A glycine sits at the heart of this site, just where a loop runs into a helix, and with no side chain it leaves the backbone open to a partner. It belongs to the target, a beta-lactamase-related domain-containing protein from a Nitrospirota bacterium. The structures and effects on binding described here are a prediction model's presumably reasonable guesses, and none has been measured.

The target sequence, possibly one domain of the protein: MKHKLKGNYEREREVWLDGERLDPKPSQKYHNHSPDGFNWGYLGSGCAQLALAIMLKLTGEAVGYQMFKEKVIAGLPQGESFEIEFEL

The starting design, an 89-residue minibinder: SIEVEDMELIKNKDGTYNITIKFKTKEDAERRYRTLKFLFGGILSEDGLSFTVSNITLKMIIDNILPPKEQYQLFKKYGLLEEAEKLMQ

The predicted pose of the binder on its target:
Amino acid sequence: MKHKLKGNYEREREVWLDGERLDPKPSQKYHNHSPDGFNWGYLGSGCAQLALAIMLKLTGEAVGYQMFKEKVIAGLPQGESFEIEFEL
Amino acid sequence: SIEVEDMELIKNKDGTYNITIKFKTKEDAERRYRTLKFLFGGILSEDGLSFTVSNITLKMIIDNILPPKEQYQLFKKYGLLEEAEKLMQ
Repeated sequence: MKHKLKGNYEREREVWLDGERLDPKPSQKYHNHSPDGFNWGYLGSGCAQLALAIMLKLTGEAVGYQMFKEKVIAGLPQGESFEIEFEL
Repeated sequence: SIEVEDMELIKNKDGTYNITIKFKTKEDAERRYRTLKFLFGGILSEDGLSFTVSNITLKMIIDNILPPKEQYQLFKKYGLLEEAEKLMQ
């Protein structure tokens, strides 16, 4: 199933998944990798937090989020806004 | 939430593992399988209730394949709790 992911680096690194703002808080409650929220474009805690939030939102489980970080999130443009599609 | 009926762990000669996860429903198996197939590959059984991932490490199980409750059940079943705790550090 195709999904759309949009990051706005200038607006506090907010992320939109399928047109809905992705809230960091539920994923932080599950496992708080990054108190400051999301980041992308490298292998780090903010990127792990984003991958976790995406997997929890799309699947209801944390299963696979570290590999999703490696395969998708780390390849996004660091320090910049983006809009991509990915398929699960 | 996804309900796992059983989990089987087989150690390979090279020190990696194969894990088979049996689910109570086809719907639950499908939900977990789509994620793990995209990320790791694997084989869904013909009856659609079991899913096998091959040649993985315990750290991959911890980080990616099972949620914490299922990890605890698996590691307890196979006497791997102490080894798993070292990997979580």

The binder's first helix lies across a largely hydrophobic patch around that glycine, target Gly64, with target Glu61 at the edge. Its second helix meets the backbone there. Below, residues belong to the binder unless marked as the target's.

## Step 1: Arg31, Arg32, Asp63

We begin with Arg31→Lys/Arg32→Gln/Asp63→Tyr. In the first helix, Arg32 forms a salt bridge with target Glu61 and rests on target Val63, while Arg31 grazes target Thr59. Asp63, in the second helix, brushes target Gln66. The mutations may make the binder less potent than the start, by prediction. No reliable pose emerges, plausibly because glutamine cannot replace the salt bridge.

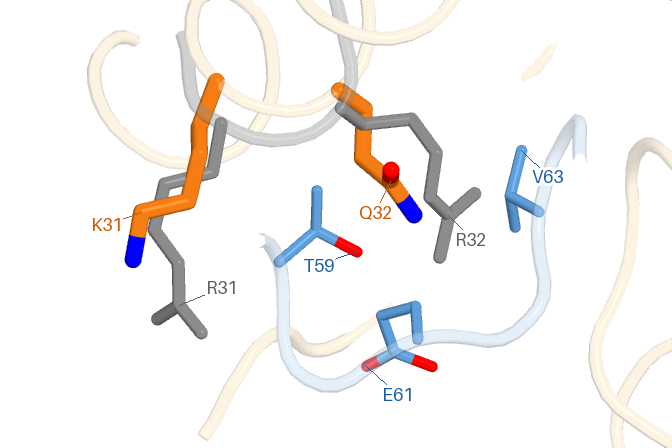
Arg32→Gln and Arg31→Lys near target Thr59, Glu61 and Val63, with old side chains gray, new ones orange and target residues blue. In every panel, a dashed line is a polar contact in that particular model; the text goes by what most predictions agree on, which may be fewer bonds.

## Step 2: Ile2, Asn64

Next is Ile2→Arg/Asn64→Leu. Ile2, in a loop, leans on target Glu61, and Asn64, in the second helix, hydrogen-bonds to the backbone of target Gly64, Gln66 and Met67. The change seems to hurt predicted binding. The binder's placement becomes uncertain, and I suspect leucine, whose side chain cannot form hydrogen bonds.

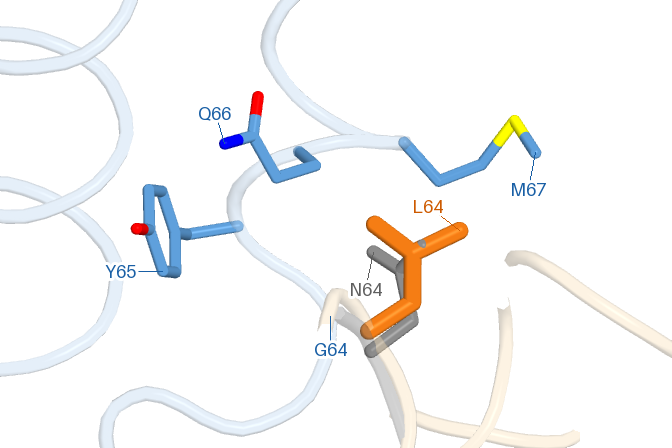
Asn64→Leu, laid onto the earlier pose, beside target Gly64 through Met67.

## Step 3: Arg31, Arg32, Phe40

Arg31→Phe/Arg32→Lys/Phe40→Arg replaces both arginines and the first-helix ring that covers target Met67. The computed effect on binding is a reduction, with no dependable pose. Lysine keeps a positive charge at 32, so arginine against methionine may be the trouble, though the mutations are not separated.

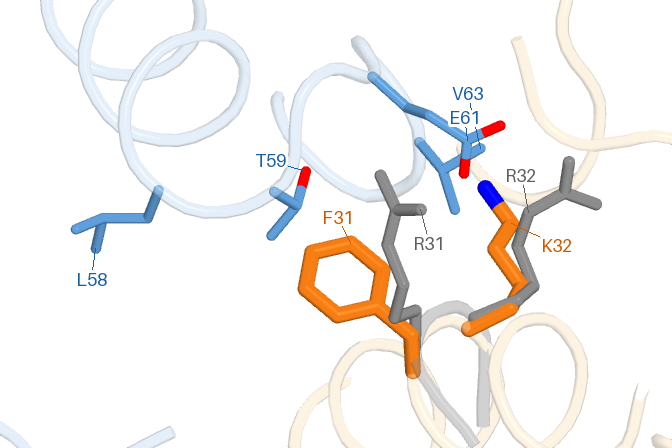
Arg31→Phe and Arg32→Lys, laid onto the earlier pose, near target Thr59, Glu61 and Val63.

## Step 4: Leu36, Phe40, Asp63

Leu36→Gln/Phe40→Trp/Asp63→Ile alters the first-helix contacts with target Val63 and Met67, and the glancing one with target Gln66. The model suggests a less potent binder and cannot place it confidently. A polar amide may cover valine poorly, and tryptophan may be too bulky.

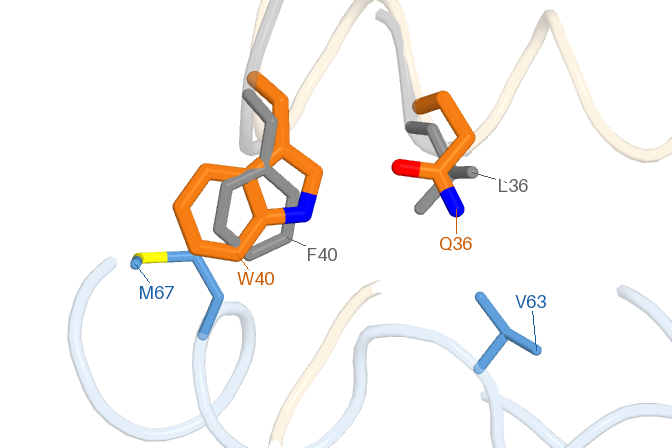
Phe40→Trp and Leu36→Gln with target Val63 and Met67.

## Step 5: Leu39, Phe40

Leu39→Arg/Phe40→Met changes first-helix neighbours that share target Met67, with Leu39 also lying over target Gly64. This appears to hurt in the prediction, and no clear pose results. Methionine is still hydrophobic, so burying arginine's charge is the likelier cost.

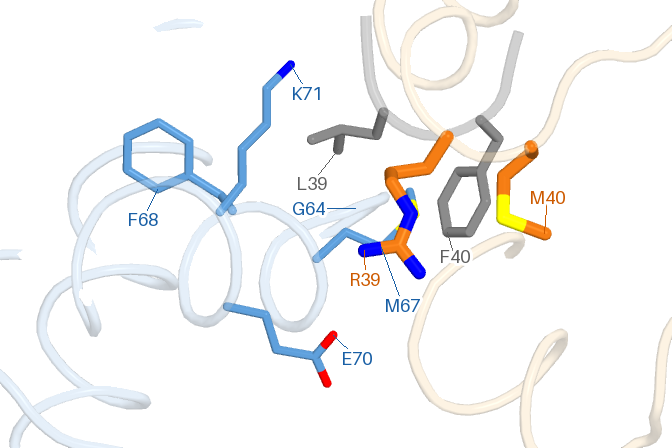
Leu39→Arg and Phe40→Met facing target Gly64, Met67 and Phe68.

## Step 6: Asn64

Asn64→Leu now comes alone, replacing the amide that bonds to the backbone of target Gln66 and Met67. Judged against the start, the predicted effect is reduced binding. This mutation suffices to unsettle the pose, which suggests that hydrophobic packing cannot stand in for those hydrogen bonds.

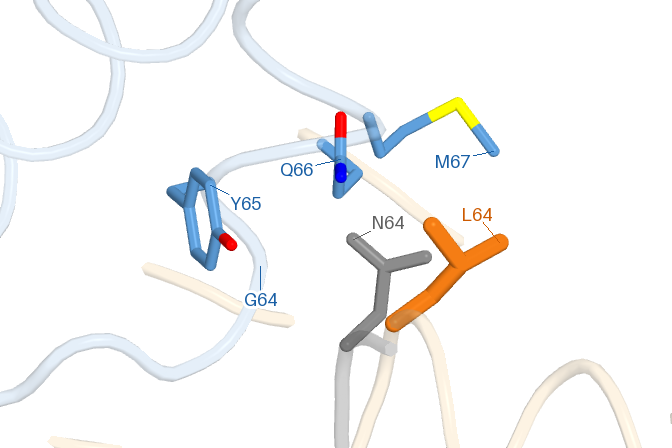
Asn64→Leu beside target Gly64, Tyr65, Gln66 and Met67.

## Step 7: Leu39

Leu39→Asp exchanges the leucine over target Gly64 and Met67 for an acid of similar shape. The binder is expected to be less potent, and its position is no longer well defined. A carboxylate probably gives up water here and gets little back from a nonpolar surface.

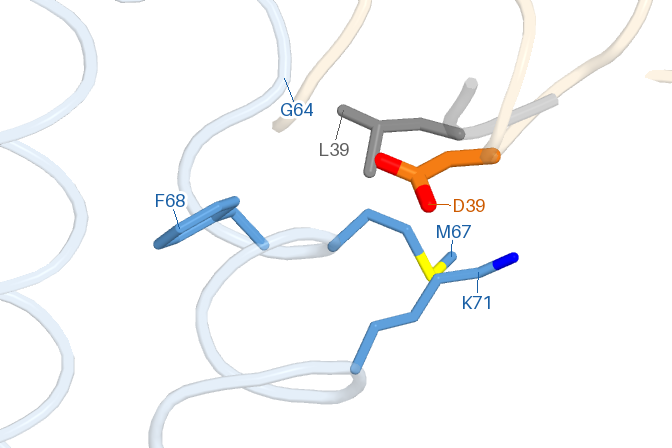
Leu39→Asp, laid onto the earlier pose, with target Gly64, Met67, Phe68 and Lys71.

## Step 8: Asn64

Asn64→Asp turns the amide facing the backbone of target Gln66 and Met67 into a carboxylate. The change seems to help predicted binding, and this becomes the best design so far.

Asp64 keeps those hydrogen bonds and the main-chain bond to target Gly64, and adds the backbone of target Tyr65. Its packing shifts from target Met67 to target Gln66, while Ile2 eases off target Glu61. I read this as helix capping: the first turn of a helix has unpaired NH groups and a partial positive charge, both of which suit aspartate.

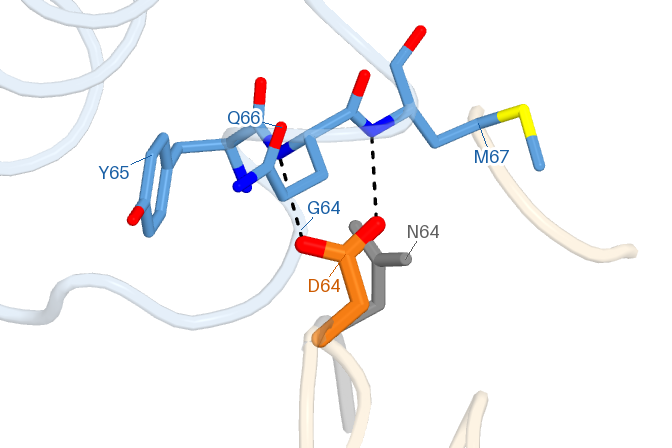
Asn64→Asp beside target Gly64, Tyr65, Gln66 and Met67.

## Step 9: Ile2, Arg31

On the Asp64 design comes Ile2→Asn/Arg31→Gln. Here Ile2 only skims target Glu61, and Arg31 hydrogen-bonds to the backbone of target Thr59. The modelled effect is a reduction in binding. Asn2 has no lasting contact and Gln31 hardly reaches target Thr59, so the lost hydrogen bond may contribute.

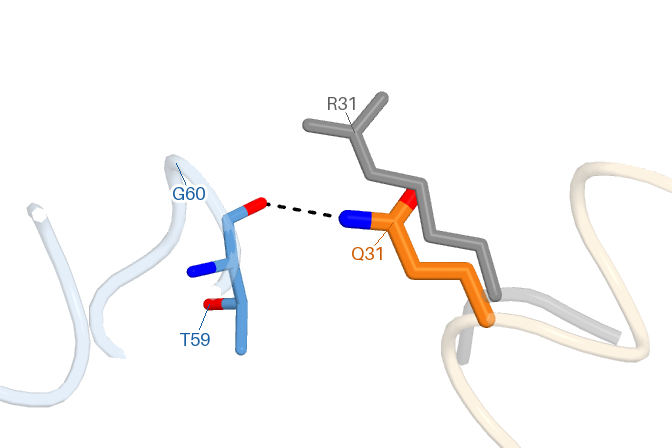
Arg31→Gln near target Thr59 and Gly60.

## Step 10: Glu8, Leu36

Glu8→Lys/Leu36→Phe pairs a strand position off the interface with the leucine on target Val63. The prediction is a more potent binder, and both mutations carry forward.

Phe36 stays on target Val63, and Lys8 makes no stable contact. Phe40 gains target Gly64, while Arg31 loses its bond to target Thr59 and Thr35 leaves target Val63. The larger ring may settle the helix more snugly, though a contribution from Lys8 cannot be excluded.

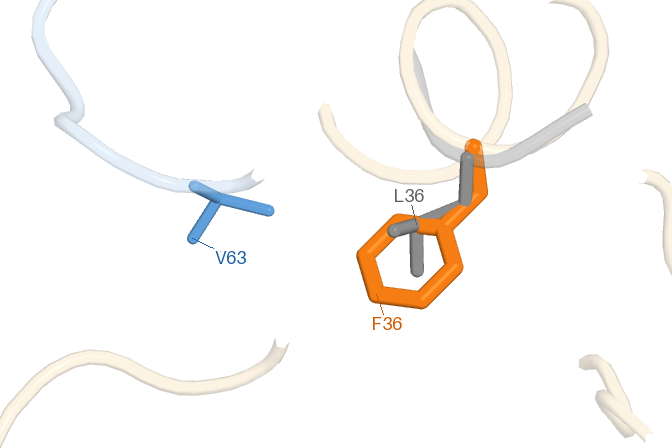
Leu36→Phe against target Val63.

## Step 11: Phe38, Leu39

Phe38→His/Leu39→Val follows. Phe38, in the first helix, rests on target Glu87 and Leu88. Leu39 spans target Gly64, Met67, Phe68 and Leu88, and its backbone bonds to target Lys71. The change seems to hurt badly in the model, leaving no trustworthy pose. Valine probably falls short of leucine's reach, and histidine makes the patch more polar.

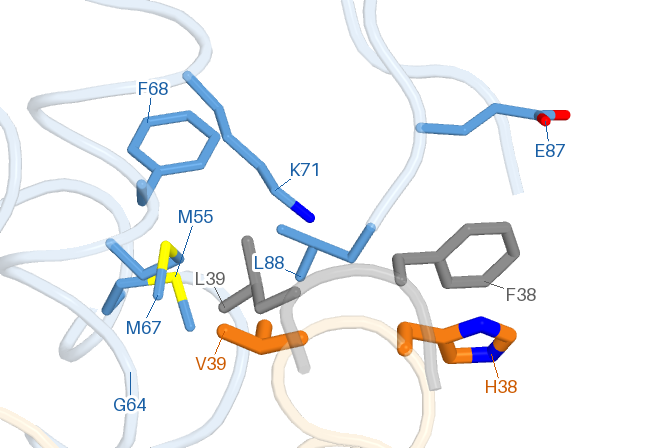
Leu39→Val and Phe38→His among target Met67, Phe68, Glu87 and Leu88.

## Step 12: Thr35, Gly42, Gln71

In Thr35→Val/Gly42→Ala/Gln71→Lys, only the first-helix Thr35 has a steady partner, target Met55. Gly42 lies in a loop and Gln71 in the third helix. The predicted effect is an improvement, and all three are kept.

Val35 touches target Met55 and Thr59, while Ala42 and Lys71 stay off the interface. Phe38 trades target Glu87 for target Phe68 and Val72, and Leu39 loses its bond to target Lys71. A methyl in place of a hydroxyl plausibly suits this nonpolar patch, but the other mutations could act through the fold.

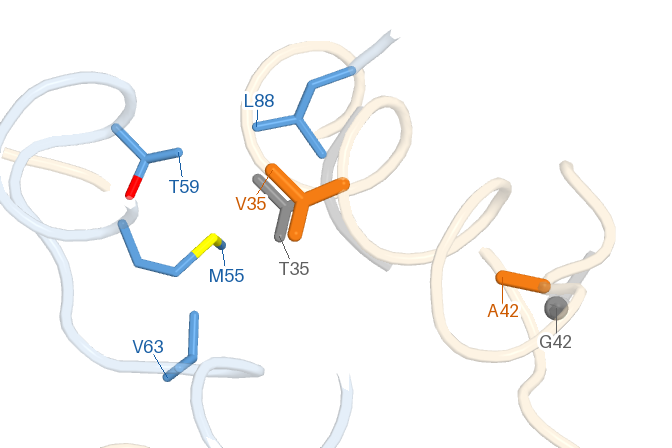
Thr35→Val and Gly42→Ala, shown with target Met55, Thr59, Val63 and Leu88.

## Step 13: Phe38, Leu39, Ile62

Next comes Phe38→Leu/Leu39→Asp/Ile62→Glu. Phe38 lies against target Phe68, Val72 and Leu88, and Leu39 against target Gly64, Met67 and Phe68. Ile62, in the second helix, has no regular target partner. The binder is predicted to be far less potent, with no convincing pose. Asp39 was already unfavorable alone, making it the leading suspect.

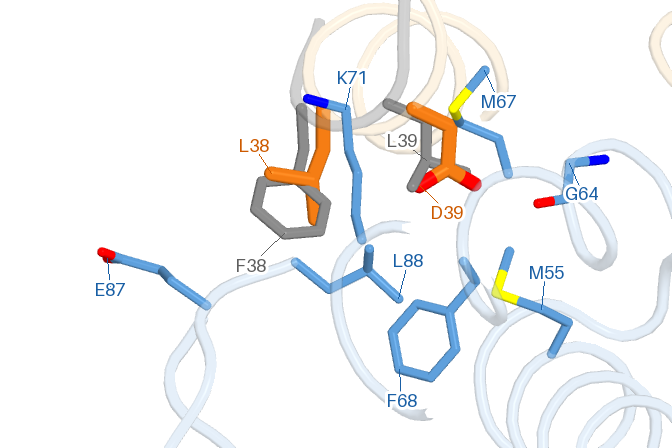
Leu39→Asp and Phe38→Leu, laid onto the earlier pose, near target Gly64, Met67, Phe68 and Leu88.

## Step 14: Ile2, Arg32

Ile2→Lys/Arg32→Ile changes two neighbours of target Glu61: Ile2 grazes it and Arg32 forms the salt bridge. This seems to hurt computed binding greatly. Neither new residue holds a contact, and Val35 slips off target Met55. The missing salt bridge is the likely cause, and lysine at 2 does not replace it.

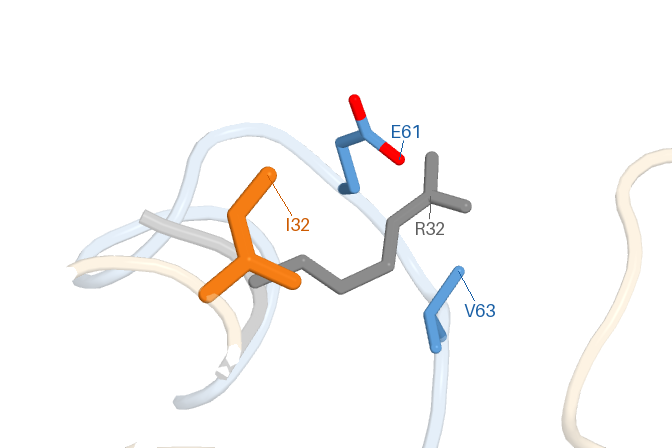
Arg32→Ile opposite target Glu61 and Val63.

## Step 15: Phe38, Asp63, Asp64

Phe38→Ile/Asp63→Leu/Asp64→Leu replaces the ring on target Phe68, Val72 and Leu88, the acid brushing target Gln66, and the acid bonded to the start of the target helix. The expected effect is a large reduction in binding. The pose is uncertain, as with each earlier Leu64 variant, which points to the lost cap.

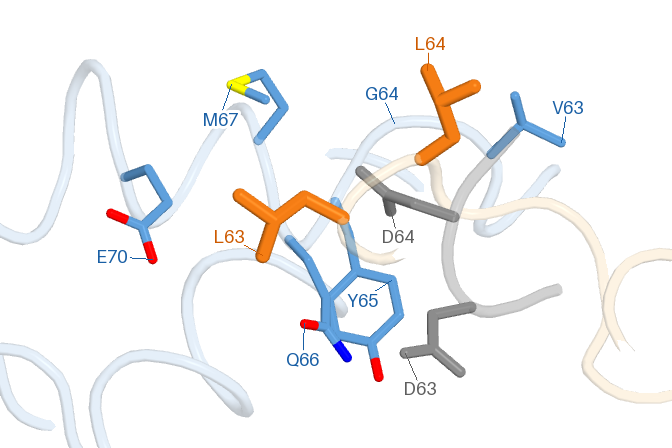
Asp64→Leu and Asp63→Leu near target Val63 through Met67.

## Step 16: Arg31

Arg31→Lys changes a residue that by now has no steady hold on the target. The model leaves the binder about as potent as the best design so far, so Arg31 stays. Lysine finds no partner either, and keeping the charge at an unengaged position presumably changes little.

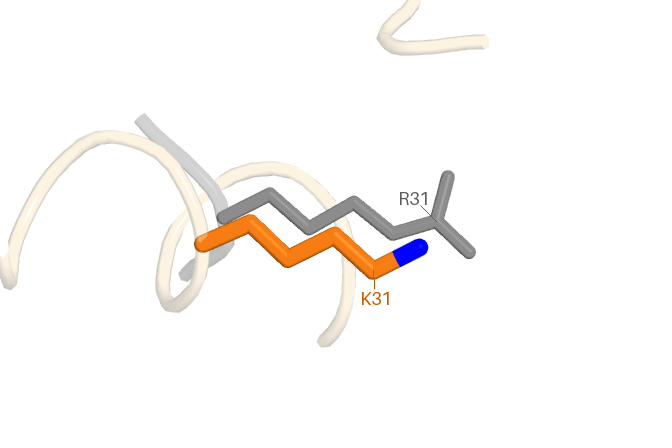
Arg31→Lys, with no target residue close enough to be drawn.

## Step 17: Phe38, Pro67

Phe38→Ile/Pro67→Asp alters the ring on target Phe68, Val72 and Leu88, and a loop proline resting on target Val63. The change seems to help in the prediction, and both mutations are adopted.

Ile38 sits on target Glu87 and Leu88, and Leu39 gains target Leu88, while Val35 loses target Met55. The smaller side chain may let its neighbour seat better. Asp67, however, lies near the like charge of target Glu61, so the contacts do not fully explain the gain.

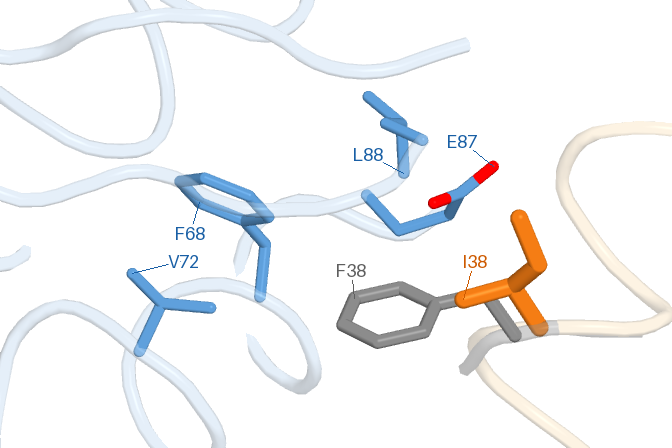
Phe38→Ile with target Phe68, Val72, Glu87 and Leu88.

## Step 18: Arg32, Leu39

Arg32→Glu/Leu39→His replaces the partner of target Glu61 and the leucine now nestled among target Met55, Gly64, Met67, Phe68 and Leu88. Against the best design so far, the predicted effect is a steep reduction, without a credible pose. Glutamate would be repelled by target Glu61, and histidine is probably too polar for leucine's place.

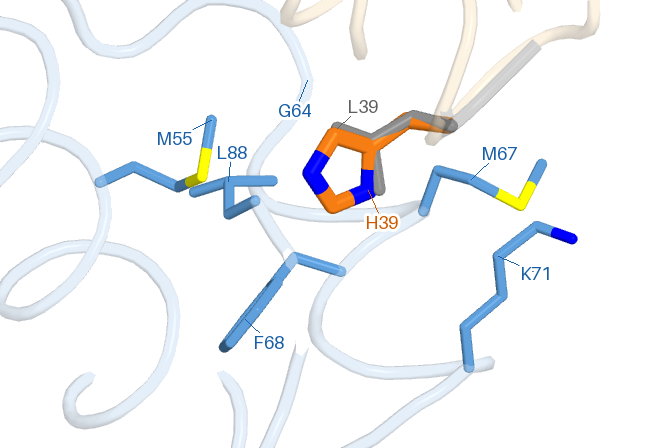
Leu39→His, laid onto the earlier pose, among target Met55, Gly64, Met67, Phe68 and Leu88.

## What this target wants

The best design overall comes from step 17 and is predicted to bind far better than the start, with a confidently modelled interface. It carries Glu8→Lys/Thr35→Val/Leu36→Phe/Phe38→Ile/Gly42→Ala/Asn64→Asp/Pro67→Asp/Gln71→Lys.

Its sequence: SIEVEDMKLIKNKDGTYNITIKFKTKEDAERRYRVFKILFGAILSEDGLSFTVSNITLKMIIDDILDPKEKYQLFKKYGLLEEAEKLMQ

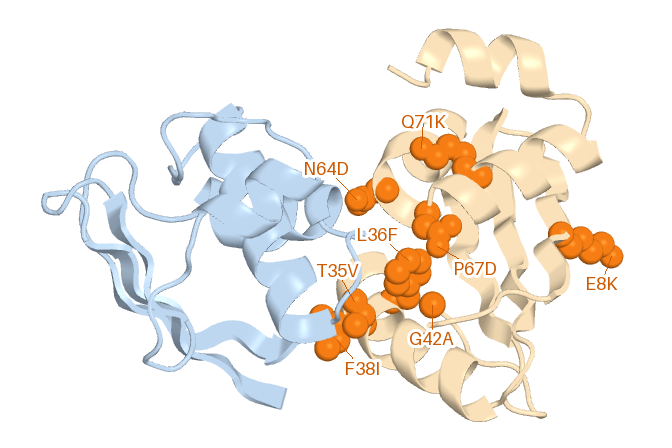
The whole final complex, with the target pale blue, the binder pale orange and side chains that differ from the start as orange spheres.

The predictions favor a hydrophobic helix face held between two charged anchors. One is aspartate at 64, bonded to the backbone of target Gly64 through Met67, and it is the only gain traced to a single mutation. The other is arginine at 32, paired with target Glu61. Every variant lacking it fares worse, although each carries other mutations too.

Between them, the model prefers leucine at 39 in the middle of the patch, with Phe40 on target Gly64 and Met67. The favored design also has valine at 35, phenylalanine at 36 and isoleucine at 38, though each arrived in company, and these positions appear to allow some variation in nonpolar shape. The predictions argue against charged, polar or shorter side chains at 39, leucine in place of the cap at 64, and removing or reversing the charge at 32.